Interviewer: An isoleucine on a helix of coiled-coil domain-containing protein 58, from Fungi incertae sedis, sits in the middle of the site this minibinder covers.

The target sequence is MAEEQTLNPNLCYNLTYFKDLMKGLRKIDDNIMLQMNTTNIHSEDSCATFFGQLSEAYKKREHTIQYCLKVMDEELAMKQKELHDDPDDYDVRDSIYTTESQRRMIHNELVVEDIVRDRSLKVFREKCRSHRIPKEFKKFLKREI

The starting binder, 63 residues long, is NDEEEERYLVRLFREDVRRIRRFIRRNYGSSDEAAALAREVAKRVFEIFYGSLPPSIFDAVTS

Here is the predicted structure of the unmutated complex.
Amino acid sequence: MAEEQTLNPNLCYNLTYFKDLMKGLRKIDDNIMLQMNTTNIHSEDSCATFFGQLSEAYKKREHTIQYCLKVMDEELAMKQKELHDDPDDYDVRDSIYTTESQRRMIHNELVVEDIVRDRSLKVFREKCRSHRIPKEFKKFLKREI
Amino acid sequence: NDEEEERYLVRLFREDVRRIRRFIRRNYGSSDEAAALAREVAKRVFEIFYGSLPPSIFDAVTS
Repeated sequence: MAEEQTLNPNLCYNLTYFKDLMKGLRKIDDNIMLQMNTTNIHSEDSCATFFGQLSEAYKKREHTIQYCLKVMDEELAMKQKELHDDPDDYDVRDSIYTTESQRRMIHNELVVEDIVRDRSLKVFREKCRSHRIPKEFKKFLKREI
Repeated sequence: NDEEEERYLVRLFREDVRRIRRFIRRNYGSSDEAAALAREVAKRVFEIFYGSLPPSIFDAVTS
């Protein structure tokens, strides 16, 4: 399973591979309603398990997005320095434009994530009304987009 | 019924478009390029979550 693989920069530059990885990681949200609907008892223990699965999925997807943003920001910083040293280097200018375009596409996944998380949490709250959301999860609930 | 469900989904999509526009404005400003980017992201969200809605709804909400 690719989900257990160590992240590397090559993943970040192929948008098709990145989106496929995110689609796979988002499968947990697709399955949550099925799992909750097949659970006969929405006890504190089963709701804690579902919340743990949601939280872990959110953390992994956030880490994947932030990893790639960091990779691209480091590359852009290096290329901006190269451009400063030689402003007429059109190859560097073109490379910056391409990397900025790729970064925008990955960065926009943060708003898609906010929408996904909001939907999954609404379902969780409806099915696990008595479960207290732990304080450490609140940073995922308060993400502004 | 199907009309009520459609109205509910349209309301949700309008909320998502507002989230997207806020995100894009915060990160990329208010230019024509930023507006085009917001529309592109809205289209991705529409295809992911609102595939059951007629495509004309996308144009109506994002115009």

How do they meet?

Designer: That residue is the target's Ile115, which the binder's first and second helices both touch, and charged target residues border the site. Every structure and binding effect here is computed, and none is measured.

Interviewer: The binder's Arg22, in the first helix, has no steady target contact. Is Arg22Val worth pursuing?

Designer: No, it is predicted to bind worse, and it has no reliable pose. Lost contacts don't explain that, though valine's poor fit in helices might.

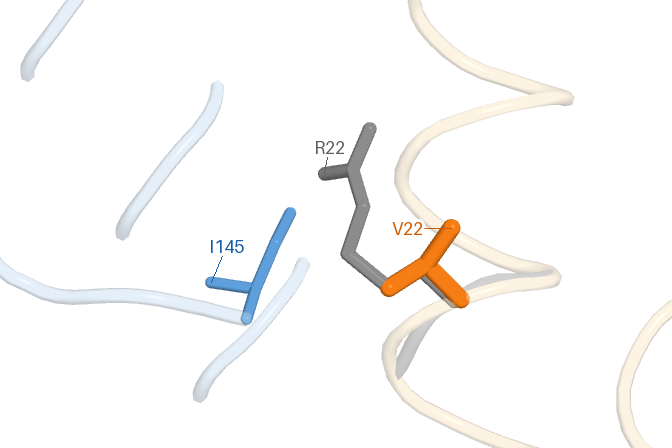
Arg22Val on the earlier pose near target Ile145, with the old side chain gray, the new one orange and the target blue. In every panel, a dashed line is a polar contact in that particular model; the description keeps to bonds found in a majority of the models.

Interviewer: Arg19, in the same helix, forms salt bridges with target Asp114 and Asp118 and rests against Ile115. Does Arg19Glu hurt binding?

Designer: Yes, predicted binding drops sharply, and the placement becomes uncertain. The target's aspartates probably repel the new negative charge.

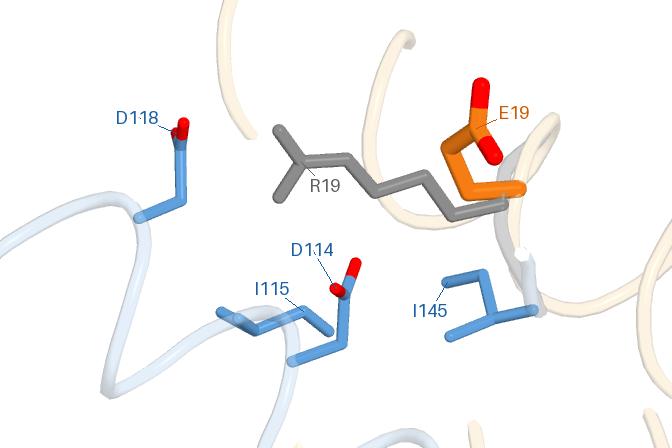
Arg19Glu on the earlier pose, with target Asp114, Ile115 and Asp118.

Interviewer: A turn away, the binder's Asp16 touches target Ile115. Does Asp16Lys bind more tightly than the incumbent, our best design so far?

Designer: No, modelled binding is weaker. Lysine still touches Ile115, but its positive charge may be unwelcome near target Arg119.

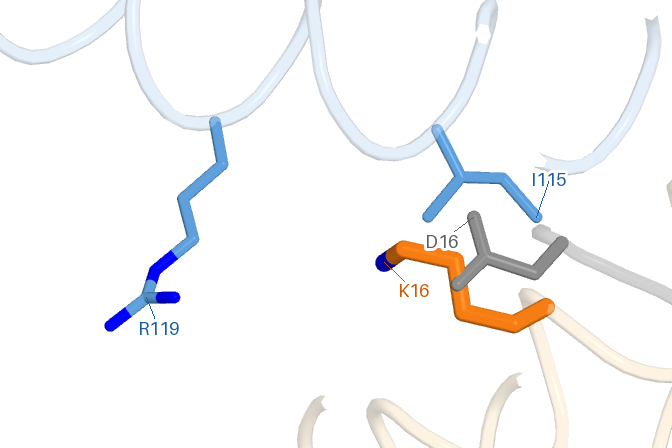
Asp16Lys with target Ile115 and Arg119.

Interviewer: Phe23, also in the first helix, lies against target His107, Asn108, Leu110, Val111 and Ile145. Is binding lower or higher after Phe23Tyr?

Designer: Lower, by prediction, with no dependable pose. The added hydroxyl may be hard to accommodate on this partly hydrophobic patch.

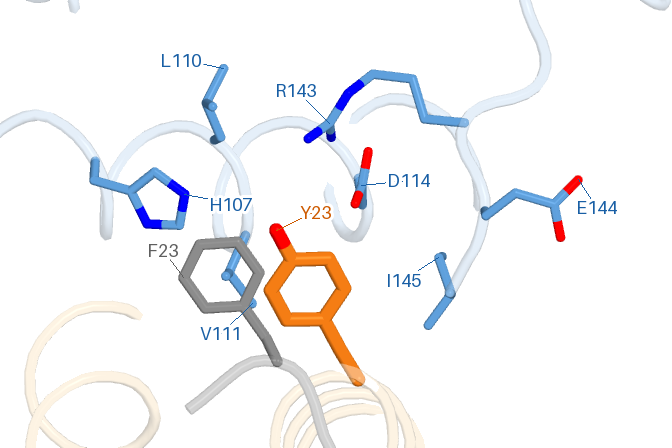
Phe23Tyr with target His107, Leu110, Val111 and Asp114.

Interviewer: Consider Phe23Ser, on that same patch. Does it raise, lower or preserve binding?

Designer: It greatly lowers computed binding, and no clear arrangement emerges. Small, polar serine presumably leaves bare the surface that the ring covers.

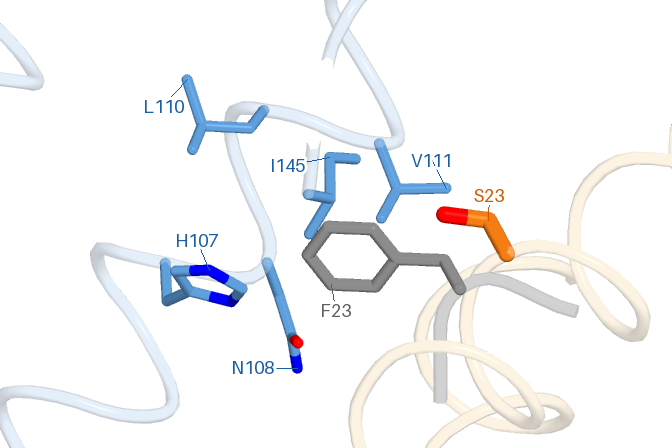
Phe23Ser with target His107, Leu110 and Val111.

Interviewer: Asp16Glu lengthens the acid beside target Ile115. Is that candidate worth pursuing?

Designer: No, it is expected to bind worse. Glutamate forms a salt bridge with target Arg119, but the binder shifts. Despite some new packing, its Arg19 loses target Asp114, its Ile20 loses Val111 and its Phe23 loses His107. The trade seems to cost more than it returns.

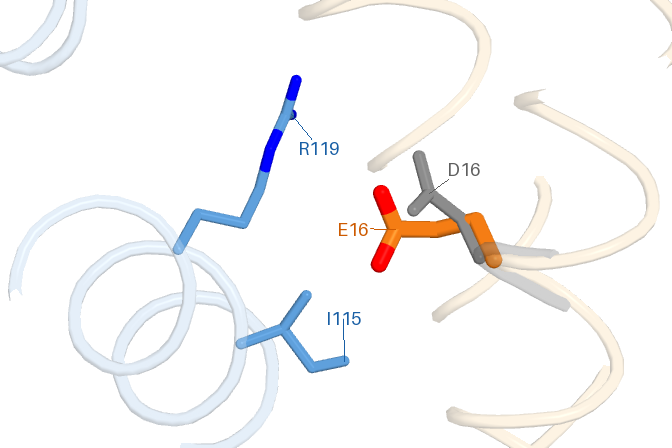
Asp16Glu with target Ile115 and Arg119, the old binder laid onto the new pose.

Interviewer: Does Asp16Leu, a hydrophobic swap beside that isoleucine, hurt binding?

Designer: Yes, in the prediction it does. Leucine finds no steady contact, and the binder shifts with the same losses. Aspartate's short side chain may suit the original seating better.

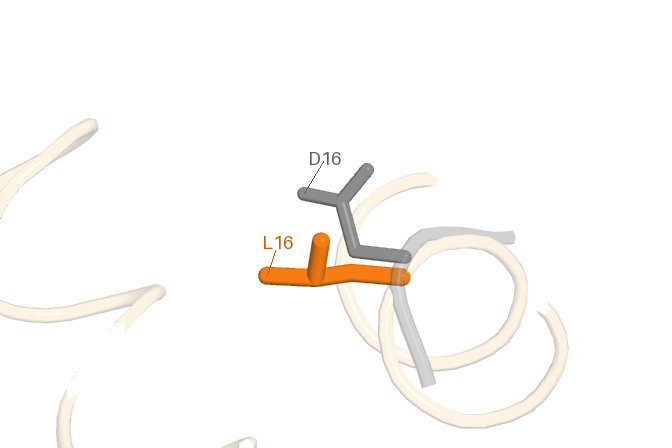
Asp16Leu, the old binder laid onto the new pose, with no target residue close enough to draw.

Interviewer: Arg19Met puts a long, neutral side chain where arginine pairs with target Asp114 and Asp118. Does it bind more tightly than the incumbent?

Designer: No, predicted binding is far weaker, and the pose is unresolved. Since removing the charge and reversing it are both very costly, the salt bridges probably matter.

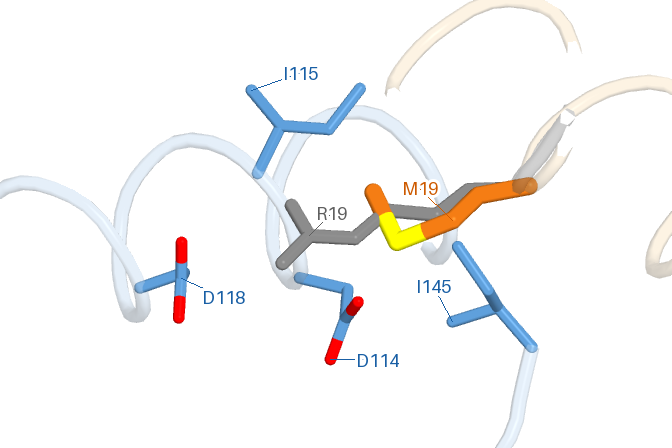
Arg19Met on the earlier pose, with target Asp114, Ile115 and Asp118.

Interviewer: Glu40, in the binder's second helix, has no consistent partner on the target. Is binding lower or higher after Glu40Tyr?

Designer: Neither, as computed, so the starting design stays the incumbent. Tyrosine meets target Asn108 and hydrogen-bonds to Glu109, but the binder moves and loses contacts, including its Arg19 bridge to target Asp114. Gains and losses appear to cancel.

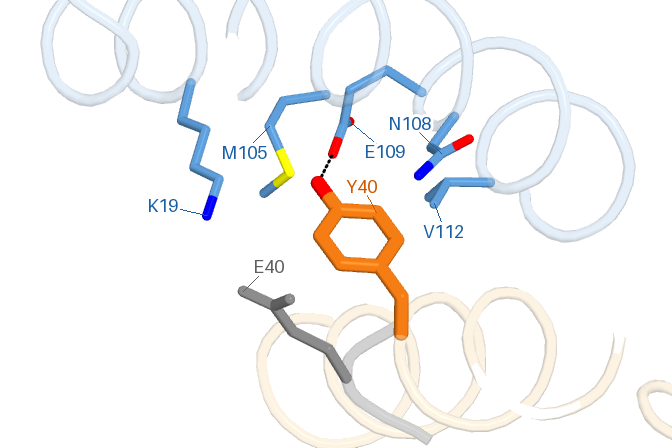
Glu40Tyr with target Lys19, Asn108 and Glu109.

Interviewer: Consider Phe23Met, replacing the ring against target His107 and Val111. Does it raise, lower or preserve binding?

Designer: It lowers predicted binding steeply, leaving no trustworthy pose. Hydrophobicity alone seems insufficient, and the patch may need a broad, rigid face.

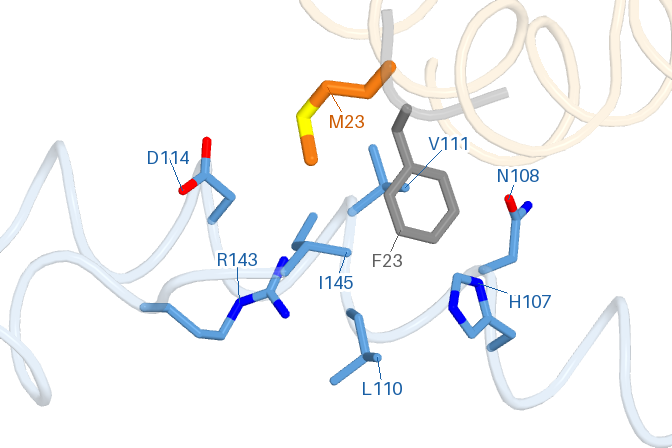
Phe23Met with target His107, Leu110 and Val111.

Interviewer: Asn1 sits in a loop at the binder's tip, without steady target contact. Is Asn1Ser worth pursuing?

Designer: Yes, it is predicted to bind better, and it becomes the incumbent. Serine has no steady partner either, so the contacts don't explain the gain.

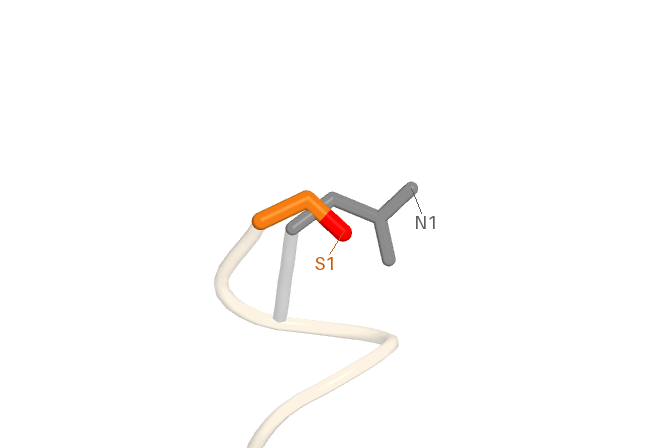
Asn1Ser, with no target residue close enough to draw.

Interviewer: The binder's Phe23 still covers target His107, Asn108, Leu110, Val111 and Ile145. Does Phe23Trp hurt binding?

Designer: No, it helps modelled binding, and it is carried forward with Ser1. Tryptophan lies against target His107, Leu110 and Val111. It gains no new partners, but its broader ring may cover these better, offering the flat face that serine and methionine lack without tyrosine's hydroxyl.

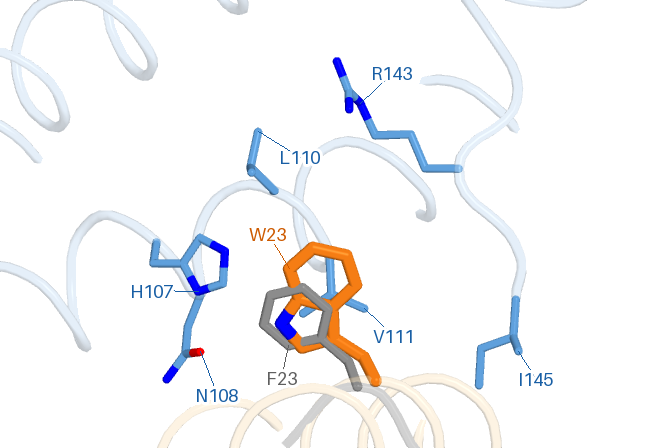
Phe23Trp with target His107, Asn108, Leu110 and Val111.

Interviewer: Tyr28, late in the first helix, leans on target Arg104 and His107 and hydrogen-bonds to the histidine. Does Tyr28Glu bind more tightly than the incumbent?

Designer: No, it is expected to bind far more weakly, and it cannot be placed with confidence. A possible attraction to Arg104 apparently cannot replace the ring's packing and the hydrogen bond.

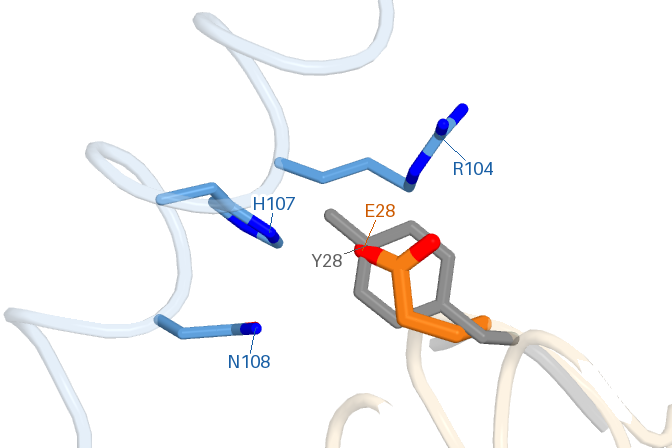
Tyr28Glu on the earlier pose, with target Arg104, His107 and Asn108.

Interviewer: In this incumbent, Asp16 touches target Ile115 and also forms a salt bridge with Arg119. Is binding lower or higher after Asp16Gln?

Designer: Much lower, by prediction, with no settled pose. Glutamine is both neutral and longer, so it probably sacrifices the bridge along with the compact fit.

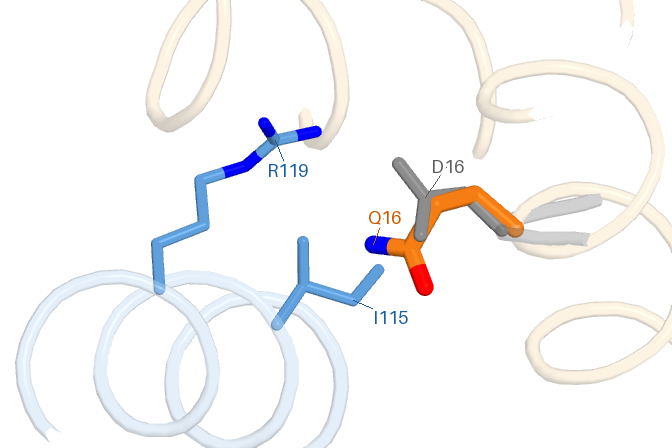
Asp16Gln on the earlier pose, with target Ile115 and Arg119.

Interviewer: Arg44, in the second helix, pairs with target Glu109 and lies near the target's positive Lys19 and Arg26. Does Arg44Glu raise, lower or preserve binding?

Designer: It raises predicted binding and joins Ser1 and Trp23 in the incumbent. Glutamate forms salt bridges with Lys19 and Arg26. Turning their repulsion into attraction seems to outweigh having the like-charged Glu109 nearby.

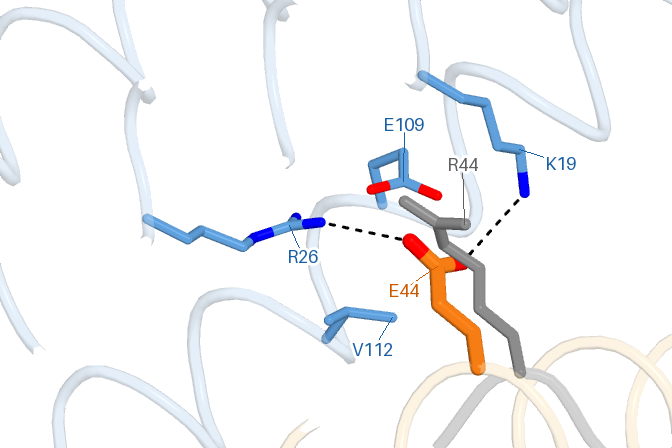
Arg44Glu with target Lys19, Arg26 and Glu109.

Interviewer: Further along that helix, Phe49 nestles against target Ile115, Val116 and Arg119. Is Phe49Asp worth pursuing?

Designer: No, computed binding is far worse. Aspartate bridges to Arg119, but the ring's packing is gone, and the binder's Tyr28 stops resting on target His107. An exposed charge pair is probably poor compensation for buried hydrophobic surface.

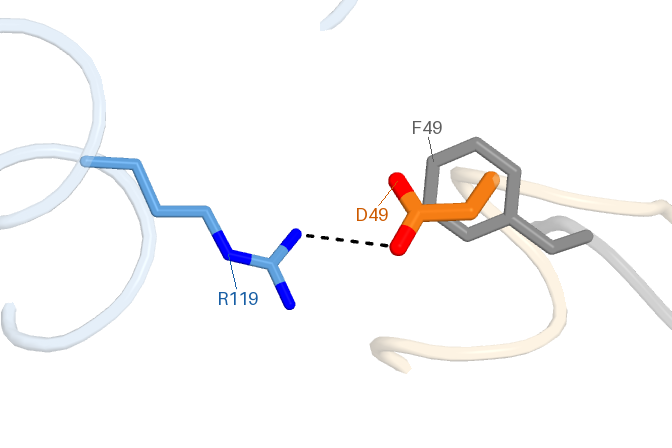
Phe49Asp with target Arg119, the old binder laid onto the new pose.

Interviewer: The incumbent's Asp16 now touches just target Ile115. Does Asp16Leu hurt in this setting?

Designer: Yes, the predicted loss is large. Leucine keeps the Ile115 contact, and the binder's Ile48 even reaches target Val116, so the contacts don't account for it.

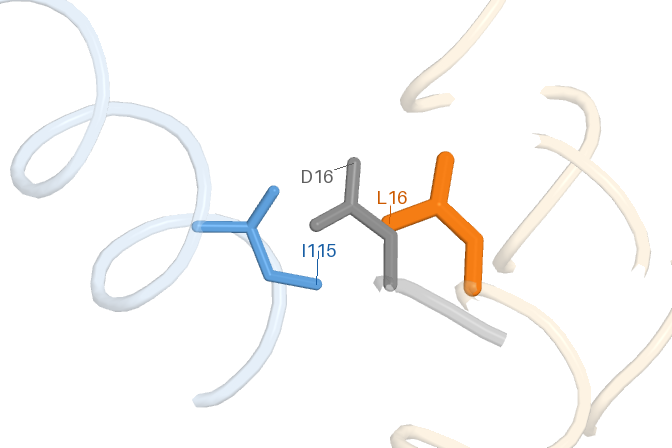
Asp16Leu with target Ile115.

Interviewer: The binder's Glu44 bridges to target Lys19 and Arg26, close to Glu109. Does the neutral Glu44Asn candidate bind more tightly?

Designer: No, modelled binding is far weaker. Asparagine only grazes Glu109, and losing the bridges likely costs much more than easing the repulsion saves.

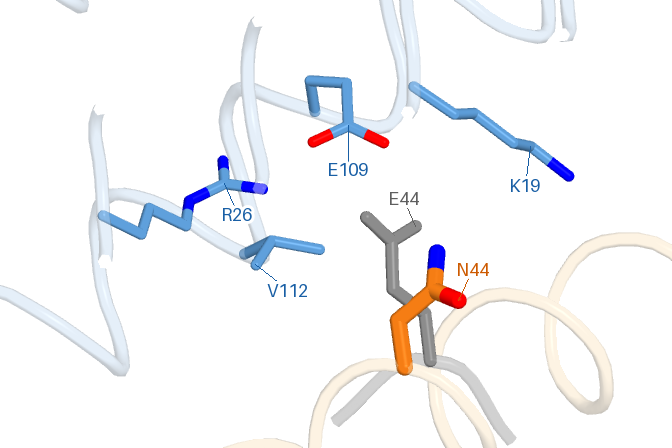
Glu44Asn with target Lys19, Arg26 and Glu109.

Interviewer: Glu44Lys puts a positive charge among those same neighbours. Is binding lower or higher?

Designer: Far lower, as predicted. Lysine pairs with target Glu109, as arginine does, but gives up the bridges to Lys19 and Arg26. Those basic residues appear to decide which charge belongs here.

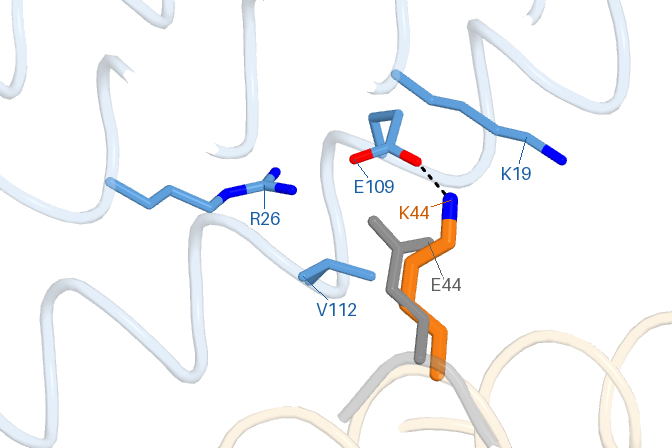
Glu44Lys with target Lys19, Arg26 and Glu109.

Interviewer: Which candidate is best overall?

Designer: The one carrying Asn1Ser, Phe23Trp and Arg44Glu. It is predicted to bind far better than the start, with a confidently modelled interface.

Its sequence is SDEEEERYLVRLFREDVRRIRRWIRRNYGSSDEAAALAREVAKEVFEIFYGSLPPSIFDAVTS

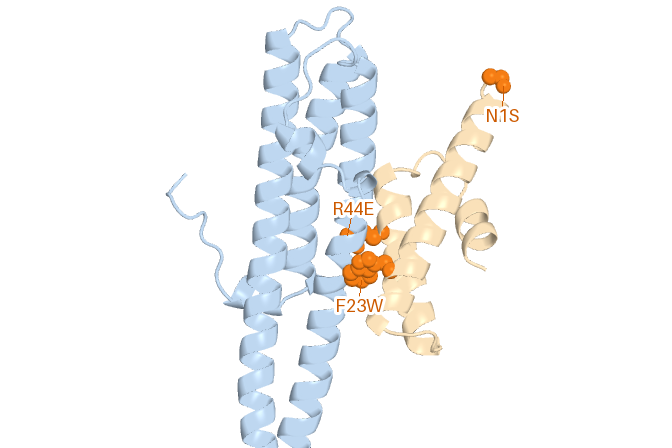
The final complex, with the target pale blue, the binder pale orange and side chains that differ from the start as orange spheres.

Interviewer: So what does this target want from a binder?

Designer: The predictions favor aromatic rings along the target helix: the binder's Trp23 over target His107 and Val111, its Tyr28 against Arg104 and His107, and its Phe49 on Ile115, Val116 and Arg119. The binder's Ile20 and Val45 also cover Ile115, though no swap tests them.

Around that core, they favor arginine at binder position 19, facing target Asp114 and Asp118, and glutamate at 44, facing target Lys19 and Arg26. At 16 they prefer aspartate to every alternative tried, even glutamate. They argue against neutralizing or reversing the charges at 19 and 44, against tyrosine or a nonaromatic residue at 23, and against trading an interface ring for an acid, even when that makes a salt bridge.